The target is a toxin-antitoxin system TumE family protein from Oculatella sp. LEGE 06141.

Target sequence: MLDGEIGCLGGLVIRVEKLIRIVSQDPQEPLVQTEWYAYNASLRNNHNIFRYDNQDEDFNFRLGHADPHHKHTFDWCTGNELSESPLWVGAEKWPTLGDVLHELEDWYWKHKELLSNPEDYPELDLR

Starting minibinder sequence: MSERERFPAPSYMSLTQTVELNGNEYELSLKAFLRLGAAEDGDDDFDAATRIRILRDSISEPVESEEDLEYLANVRKASLDNLLNGPESAAR

The two are predicted to dock like this:
Amino acid sequence: MLDGEIGCLGGLVIRVEKLIRIVSQDPQEPLVQTEWYAYNASLRNNHNIFRYDNQDEDFNFRLGHADPHHKHTFDWCTGNELSESPLWVGAEKWPTLGDVLHELEDWYWKHKELLSNPEDYPELDLR
Amino acid sequence: MSERERFPAPSYMSLTQTVELNGNEYELSLKAFLRLGAAEDGDDDFDAATRIRILRDSISEPVESEEDLEYLANVRKASLDNLLNGPESAAR
């Protein structure tokens, strides 16, 4: 189980939750596979902006999709999920953490002038 | 496009990974700077590569053998590669 966060400029945060299965017992080169993931971008201690995950089986069943990969989008001012959400992403295009970070960078530059603390930066806690 | 599309400062990543080995549960803690990298200007290899700079790592329990320590380190490496580069890149 992999769990944590990425603190970004402007008070932005990506929450990371991922279950990784070890599929090879070679101690020199263990192979891993993703069982499930969730990447959730938000303002720190505030509203969600977007979320990618592959865990909503009820959503997939109701909509007849074989592919569980989807994106949730939110009104970052109210916290309400947008009416077009969730969106199908597809198994071939679900993001890496780098893709999520890039999308959040684009979001920051588009909304920088609307943020209360656009220069807020995460506090390093190295102990 | 690139100077306005990137954060001007690295992001701070703090992750914990729980791994079971030989009936013991280990928490692998990692603190690192994370930044999307790009090739130098004029370089054809400018794909957005995720750069990581490890600042601190730790293991929650003493590891009694060098073989177990090596396994845990390799699991962390494979897990980070999976996280940053996705399953299609797991061969690296």

All structures and binding outcomes described here are computed predictions, not measurements.

## Mutant 1: Y12M, T18L, N85T

In the binder's first strand, Tyr12 pairs backbones with target Gly7, rests against Pro122 and Leu124, and hydrogen-bonds to the Asp125 backbone. Binder Thr18 pairs with target Met1, while helical Asn85 grazes target Thr96.

For this mutant, the predicted strength of binding persists, and the starting design remains the current lead. Met12 gives up the Asp125 bond but keeps the other contacts, and Leu18 and Thr85 behave like their predecessors. A flexible nonpolar chain seems an adequate stand-in for the ring.

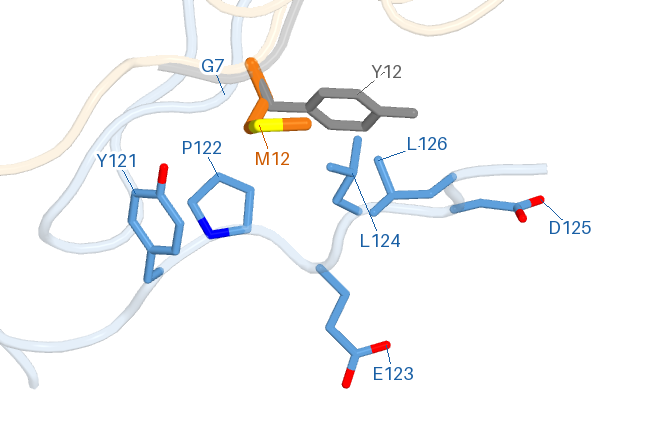
Y12M beside target Gly7 and Tyr121 to Leu126, with the old side chain gray, the new one orange and the target blue. Each close-up shows one of several predicted models, with close polar atoms joined by dashes; the text goes by what most predictions agree on, which may be fewer bonds.

## Mutant 2: S11R, Q17L, L84R

Binder Ser11 sits against target Cys8, Gln17 skims target Met1 and Leu2, and helical Leu84 touches target Leu97.

Relative to the current lead, these substitutions make the predicted interaction weaker. Arg11 reaches target Tyr121 to Glu123 and Leu17 meets Leu2, but Arg84 finds no lasting partner. The binder's N-terminal loop also loses contacts through Arg6 and Phe7. Either a disturbed loop or a charge beside nonpolar Leu97 could be responsible.

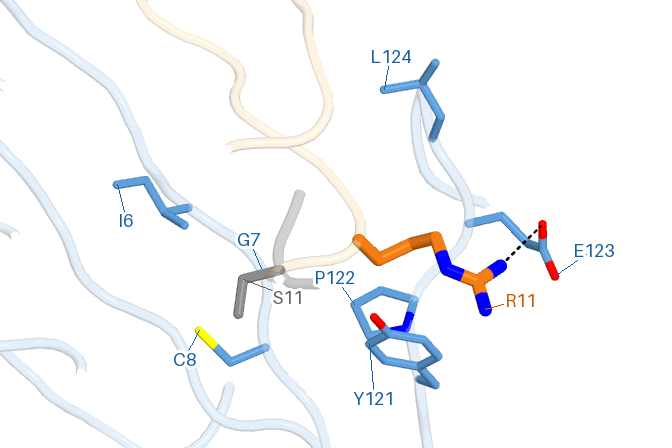
S11R with target Ile6 to Cys8 and Tyr121 to Leu124.

## Mutant 3: S14R, L34V

Binder Ser14 pairs backbones with target Glu5, and Leu34, in the second strand, lies against target Ile6 and Leu101.

Modelled engagement of the target is essentially unchanged, so neither substitution is kept. Arg14 retains the pairing without forming a salt bridge. The shorter Val34 leaves Ile6 and hardly reaches Leu101, a loss that is either tolerated or offset.

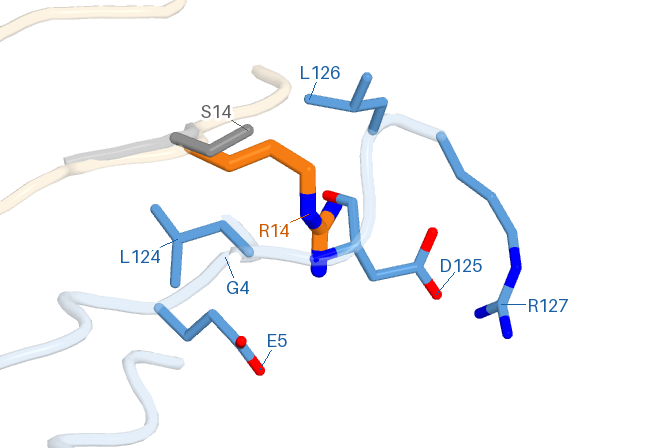
S14R with target Gly4, Glu5 and Leu124 to Arg127.

## Mutant 4: S14R, P87R

Ser14 again starts from its backbone pairing with target Glu5, while Pro87, in the binder's helix, leans on target Trp94.

This mutant is predicted to be affinity-enhancing and becomes the current lead. Arg14 now adds a salt bridge to Glu5, and binder Lys31 gains one to target Asp125. Arg87 has no stable contact in this model. Matching the target's acidic groups plausibly helps, although S14R brought no gain alongside L34V and cannot take sole credit.

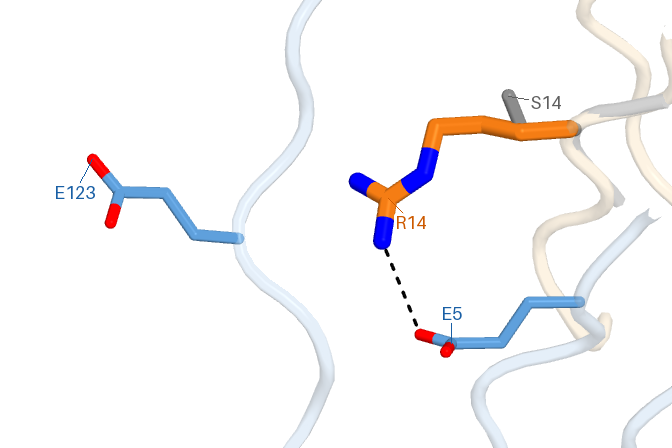
S14R with target Glu5 and Glu123.

## Mutant 5: S11R, Y12P, L15F

Along the binder's first strand, Ser11 touches target Cys8, Tyr12 holds target Gly7 and the C-terminal tail, and Leu15 meets target Leu2.

The computed strength of binding shrinks, and the lead stands. Arg11 forms a salt bridge with target Glu105, and Phe15 spreads toward Ile6 and Val16. Pro12 loses the Asp125 bond, however, and the binder's N-terminal loop sheds contacts again. Proline constrains the backbone and arginine adds bulk, so either may unsettle that adjoining loop.

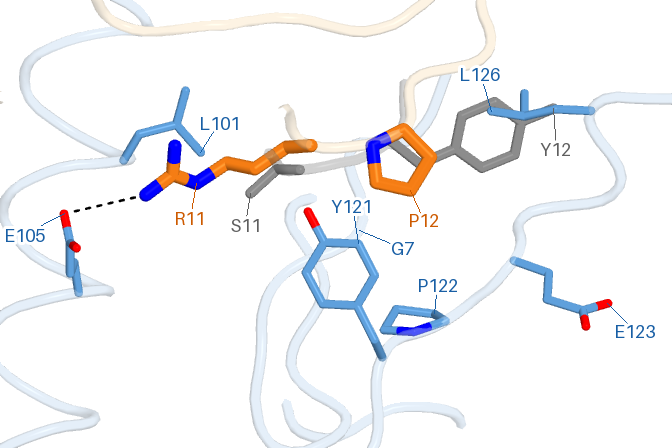
Y12P and S11R with target Gly7, Leu101, Glu105, Tyr121 to Glu123 and Leu126.

## Mutant 6: S11F, L36Y, Y71I

Binder Ser11 adjoins target Cys8, Leu36 lies along target helix residues Gly98, Leu101 and His102, and Tyr71 covers target Pro27.

Compared with the current lead, the interaction is predicted to be weaker, and the substitutions are dropped. Phe11 reaches Ile6 and Leu101, Tyr36 loses Leu101, and Ile71 keeps Pro27. Binder Phe7 parts from target Leu12 and Leu104, suggesting that larger side chains crowd the site it occupies.

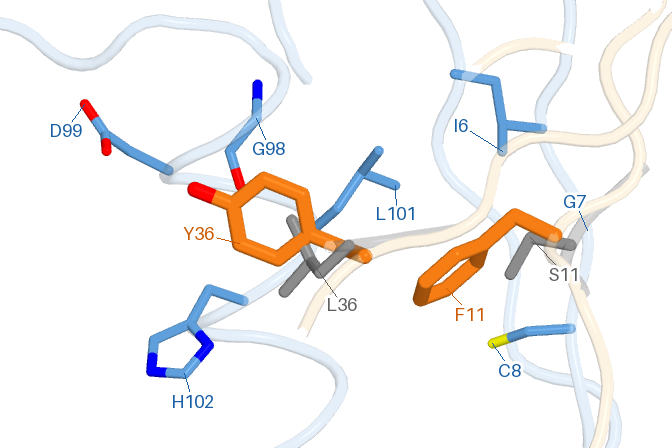
S11F and L36Y with target Ile6 to Cys8, Gly98, Asp99, Leu101 and His102.

## Mutant 7: L15F, L84F, A90V

In the current lead, Leu15 contacts target Leu2, Leu84 only brushes target Thr96 to Gly98, and the loop residue Ala90 has no regular partner.

Predicted engagement intensifies, and this mutant becomes the current lead. Phe15 spans target Leu2, Gly4, Glu5, Ile6, Val16 and Leu97. Phe84 settles against Leu97 and Gly98, and Val90 reaches Trp94. Fuller burial of nonpolar surface is the likely reason, though the contributions cannot be separated. L15F also appeared in mutant 5, so it does not guarantee a gain.

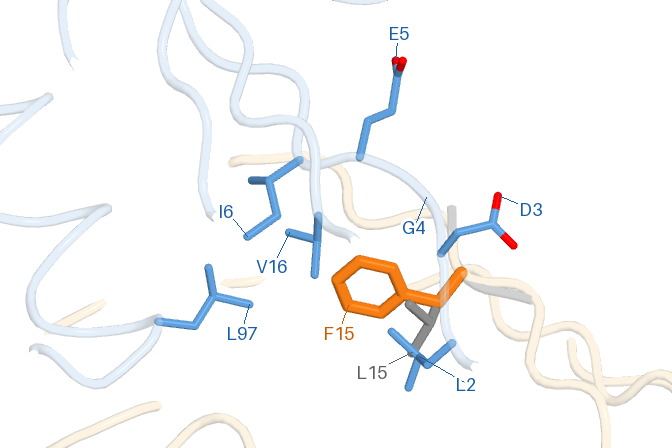
L15F with target Leu2 to Ile6, Val16 and Leu97.

## Mutant 8: F7V, Y12R, R14A

Binder Phe7 nestles among target Cys8, Leu9, Leu12, Leu101, Glu105 and Tyr108. Binder Tyr12 lies along the target's tail, and Arg14 forms its salt bridge with target Glu5.

The mutant is computed to be strongly affinity-lowering and is set aside. Val7 makes no sustained contact, Arg12 loses the Asp125 bond and much of the tail, and Ala14 keeps only backbone pairing. Emptying a largely hydrophobic pocket is probably costly, but it coincides with these other losses.

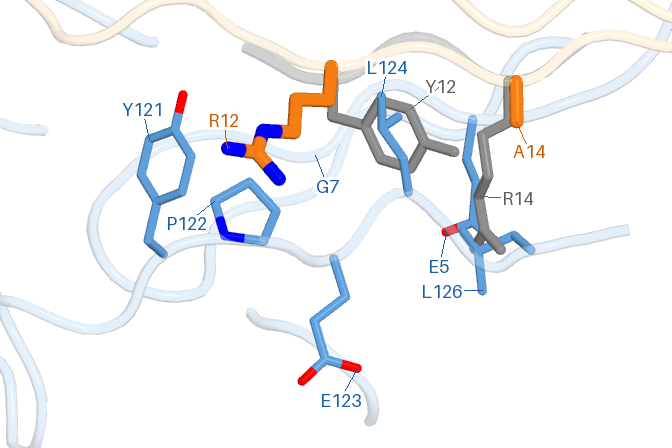
Y12R and R14A with target Glu5, Gly7, Tyr121 to Leu124 and Leu126.

## Mutant 9: P8Y, E67L

Pro8, in the binder's N-terminal loop, rests on target Leu9 and Trp109. Helical Glu67 has no consistent target contact.

Here the predicted strength of binding falls, leaving the lead in place. Leu67 gains target Pro27, but Tyr8 trades its nonpolar partners for Glu105, and binder Arg6 loses its hydrogen bond to Trp109. Proline's compact, rigid ring may be what sets the loop against the target helix.

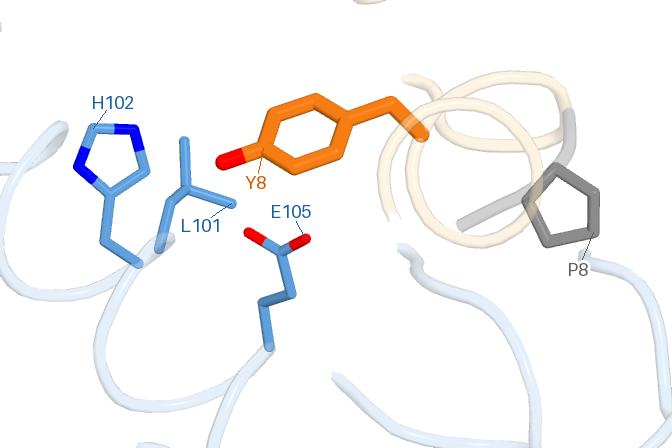
P8Y with target Leu101, His102 and Glu105, the old binder laid onto the new pose.

## Mutant 10: Y12P, A49G, E88D

Binder Tyr12 contacts the target from Pro122 to Leu126, whereas Ala49 and Glu88 make no lasting contact.

Against the current lead, the modelled interaction is weaker, and nothing is carried forward. Asp88 gains hydrogen bonds to target Thr34, and Gly49 stays unengaged. Pro12 loses Pro122, Glu123, Asp125 and Leu126, while binder Pro8 leaves target Trp109. As in mutant 5, proline seems too short to hold the tail.

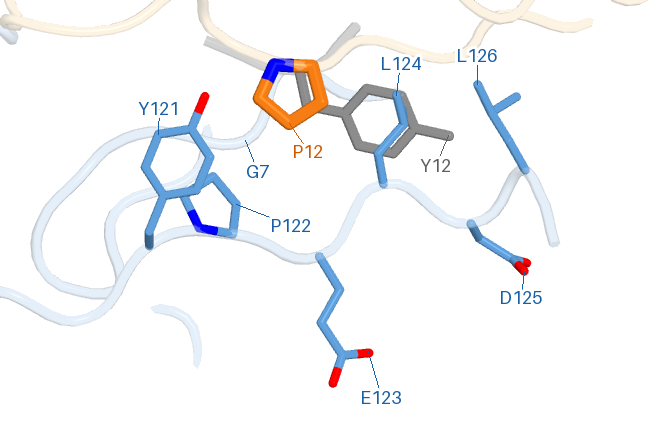
Y12P with target Gly7 and Tyr121 to Leu126.

## Mutant 11: Y12W, Y71I, S79I

Binder Tyr12 links target Gly7 to the tail. In the binder's helix, Tyr71 touches target Pro27, and Ser79 lightly meets target Leu2, Ile20 and Val32.

Predicted engagement wanes sharply, so the lead is retained. Ile71 keeps Pro27 and Ile79 contacts Ile20. Trp12 holds Asp125 and Leu126 but loses the Gly7 pairing, and binder Phe15 leaves target Glu5 and Ile6. The larger indole may pry the paired strands apart.

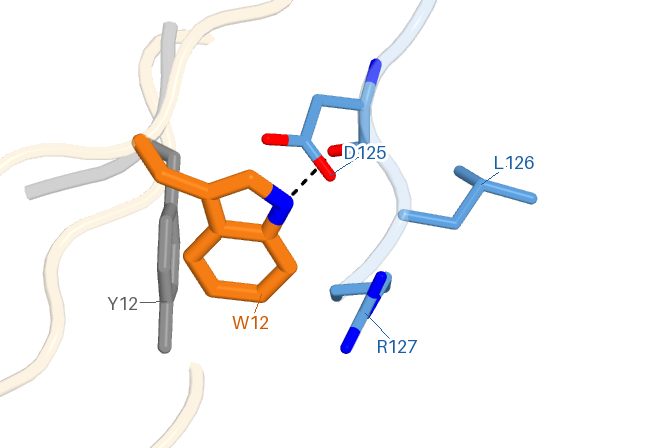
Y12W with target Asp125 to Arg127, the old binder laid onto the new pose.

## Mutant 12: R6K, L83Q

Binder Arg6 lies against target Glu105 and hydrogen-bonds through its backbone to Trp109. Binder Leu83 sits among target Leu2, Lys18 and Leu97, with a backbone bond to the last.

This pair is predicted to be affinity-lowering and is not kept. Both backbone bonds survive, but Lys6 loses Glu105 and Gln83 loses Lys18. Placing a polar amide between leucines probably adds a desolvation cost.

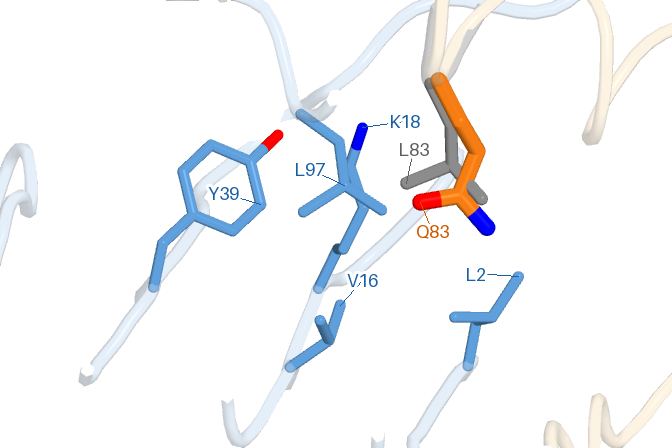
L83Q with target Leu2, Val16, Lys18, Tyr39 and Leu97.

## Mutant 13: R4M, Q17L

Binder Arg4 has no persistent target contact, and Gln17 touches target Leu2.

The computed strength of binding shrinks greatly, and the lead is unchanged. Met4 remains unengaged and Leu17 keeps Leu2, so their own contacts do not explain the result. The binder's N-terminal loop does rearrange, gaining contacts with target Tyr121 and Ile6 while Arg6 releases Glu105 and Trp109.

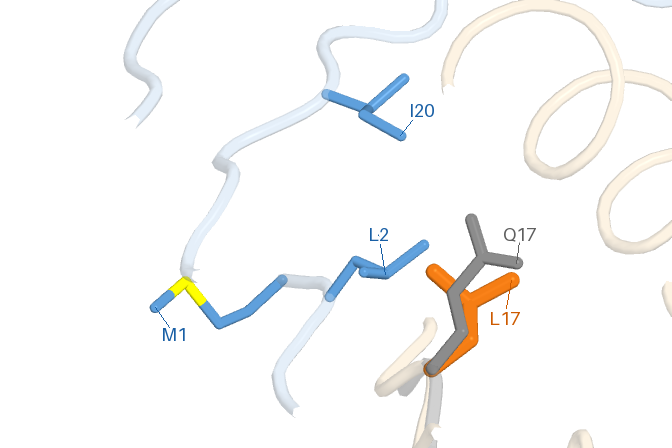
Q17L with target Met1, Leu2 and Ile20.

## Mutant 14: K31R, L55V, R56K

These strand residues of the binder meet the end of the target's tail. Lys31 touches Asp125 and Leu126, Leu55 touches Leu126, and Arg56 hydrogen-bonds to the Arg127 backbone.

Relative to the current lead, the predicted interaction is neither stronger nor weaker, and the lead stays. Arg31 forms a salt bridge with Asp125, Lys56 preserves the Arg127 bond, and Val55 nearly loses Leu126. This edge of the interface appears to tolerate conservative exchanges.

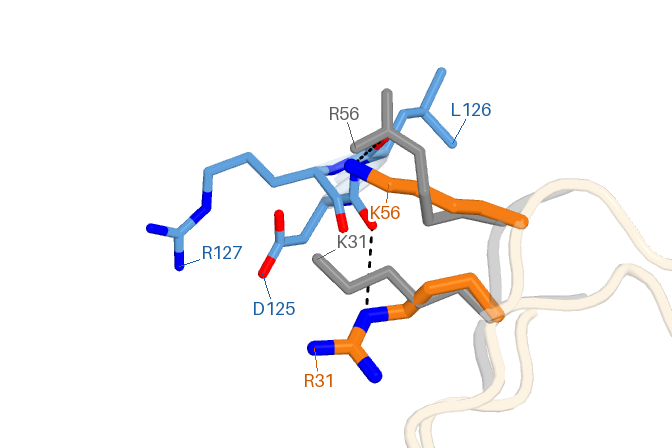
K31R and R56K with target Asp125 to Arg127.

## Mutant 15: S11R, L83N

Binder Ser11 rests against target Cys8, and Leu83 occupies the patch formed by target Leu2, Lys18 and Leu97.

Modelled engagement drops steeply, and both substitutions are discarded. Arg11 forms a salt bridge with Glu105, while binder Arg6 loses that residue and Trp109. Asn83 hydrogen-bonds to Lys18 but abandons Leu2. The new polar bonds apparently cannot repay the lost nonpolar burial and loop contacts.

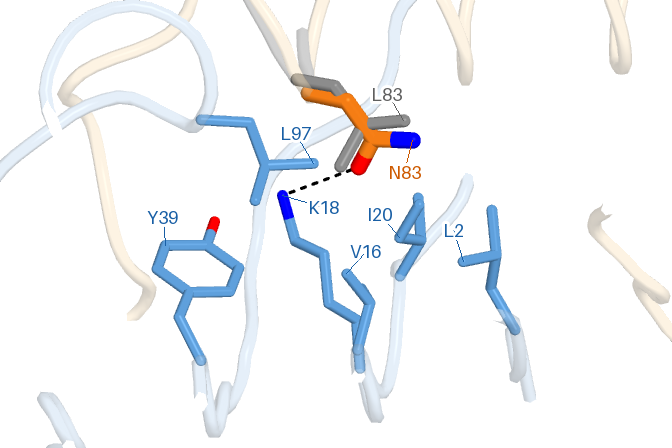
L83N with target Leu2, Val16, Lys18, Ile20, Tyr39 and Leu97.

## Mutant 16: Y12N, F15H, R92K

Binder Tyr12 lines the target's tail, Phe15 covers the patch around target Leu2, Ile6, Val16 and Leu97, and Arg92 forms a salt bridge with target Glu35.

The mutant is predicted to be markedly affinity-lowering and does not replace the lead. Asn12 hydrogen-bonds to Tyr121 and the tail backbone, His15 retains only Leu2 and Gly4, and Lys92 loses the salt bridge. Again, polar groups seem poor replacements for hydrophobic contact.

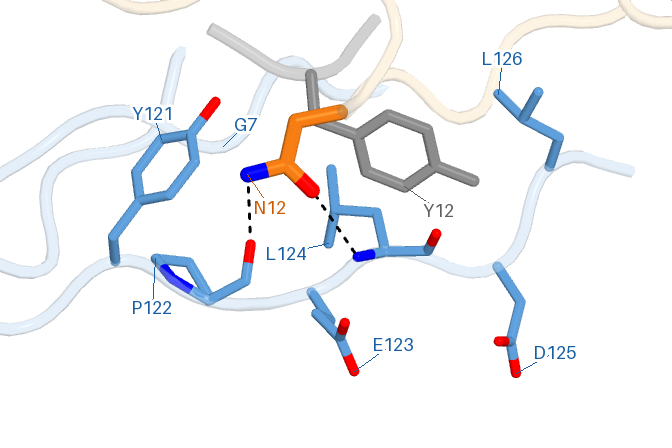
Y12N with target Gly7 and Tyr121 to Leu126.

## The final design

The best design overall is mutant 7, which carries S14R, L15F, L84F, P87R and A90V. It is predicted to bind better than the starting design, with a confidently modelled interface in which Arg87 now contacts target Trp94 and forms a salt bridge with Asp99.

Final sequence: MSERERFPAPSYMRFTQTVELNGNEYELSLKAFLRLGAAEDGDDDFDAATRIRILRDSISEPVESEEDLEYLANVRKASLDNLFNGRESVAR

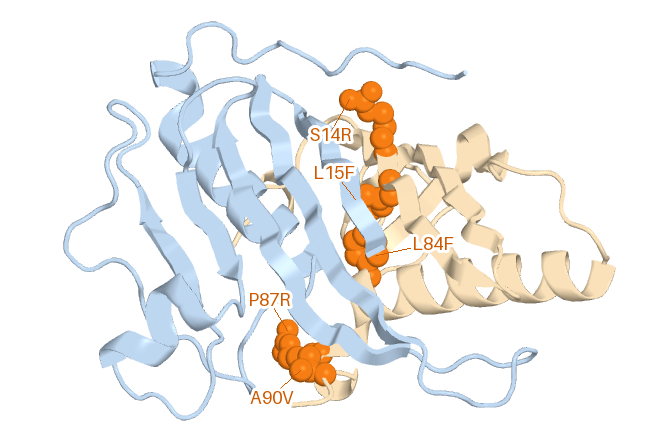
The whole final complex, with the target pale blue, the binder pale orange and side chains that differ from the start as orange spheres.

The predictions favor a binder whose first strand pairs with target Met1, Asp3, Glu5 and Gly7, supported by hydrophobic side chains. These are Phe7 in the pocket by target Leu9, Leu12 and Leu101, Phe15 over target Leu2, Ile6 and Val16, and Leu83 and Phe84 against target Leu97, with Val90 reaching target Trp94. Binder position 12 suits tyrosine or methionine along the target's tail, position 8 suits proline, and position 11 appears best kept small. Basic residues at binder positions 14, 31, 87 and 92 complement target Glu5, Asp125, Asp99 and Glu35.

Because substitutions came in groups, these preferences are inferences. The predictions argue against shrinking binder Phe7, placing polar groups at 15 or 83, introducing Q17L, and putting proline, tryptophan, arginine or asparagine at 12. They also disfavor changes that loosen the binder's N-terminal loop from target Glu105 and Trp109, even when new contacts form elsewhere.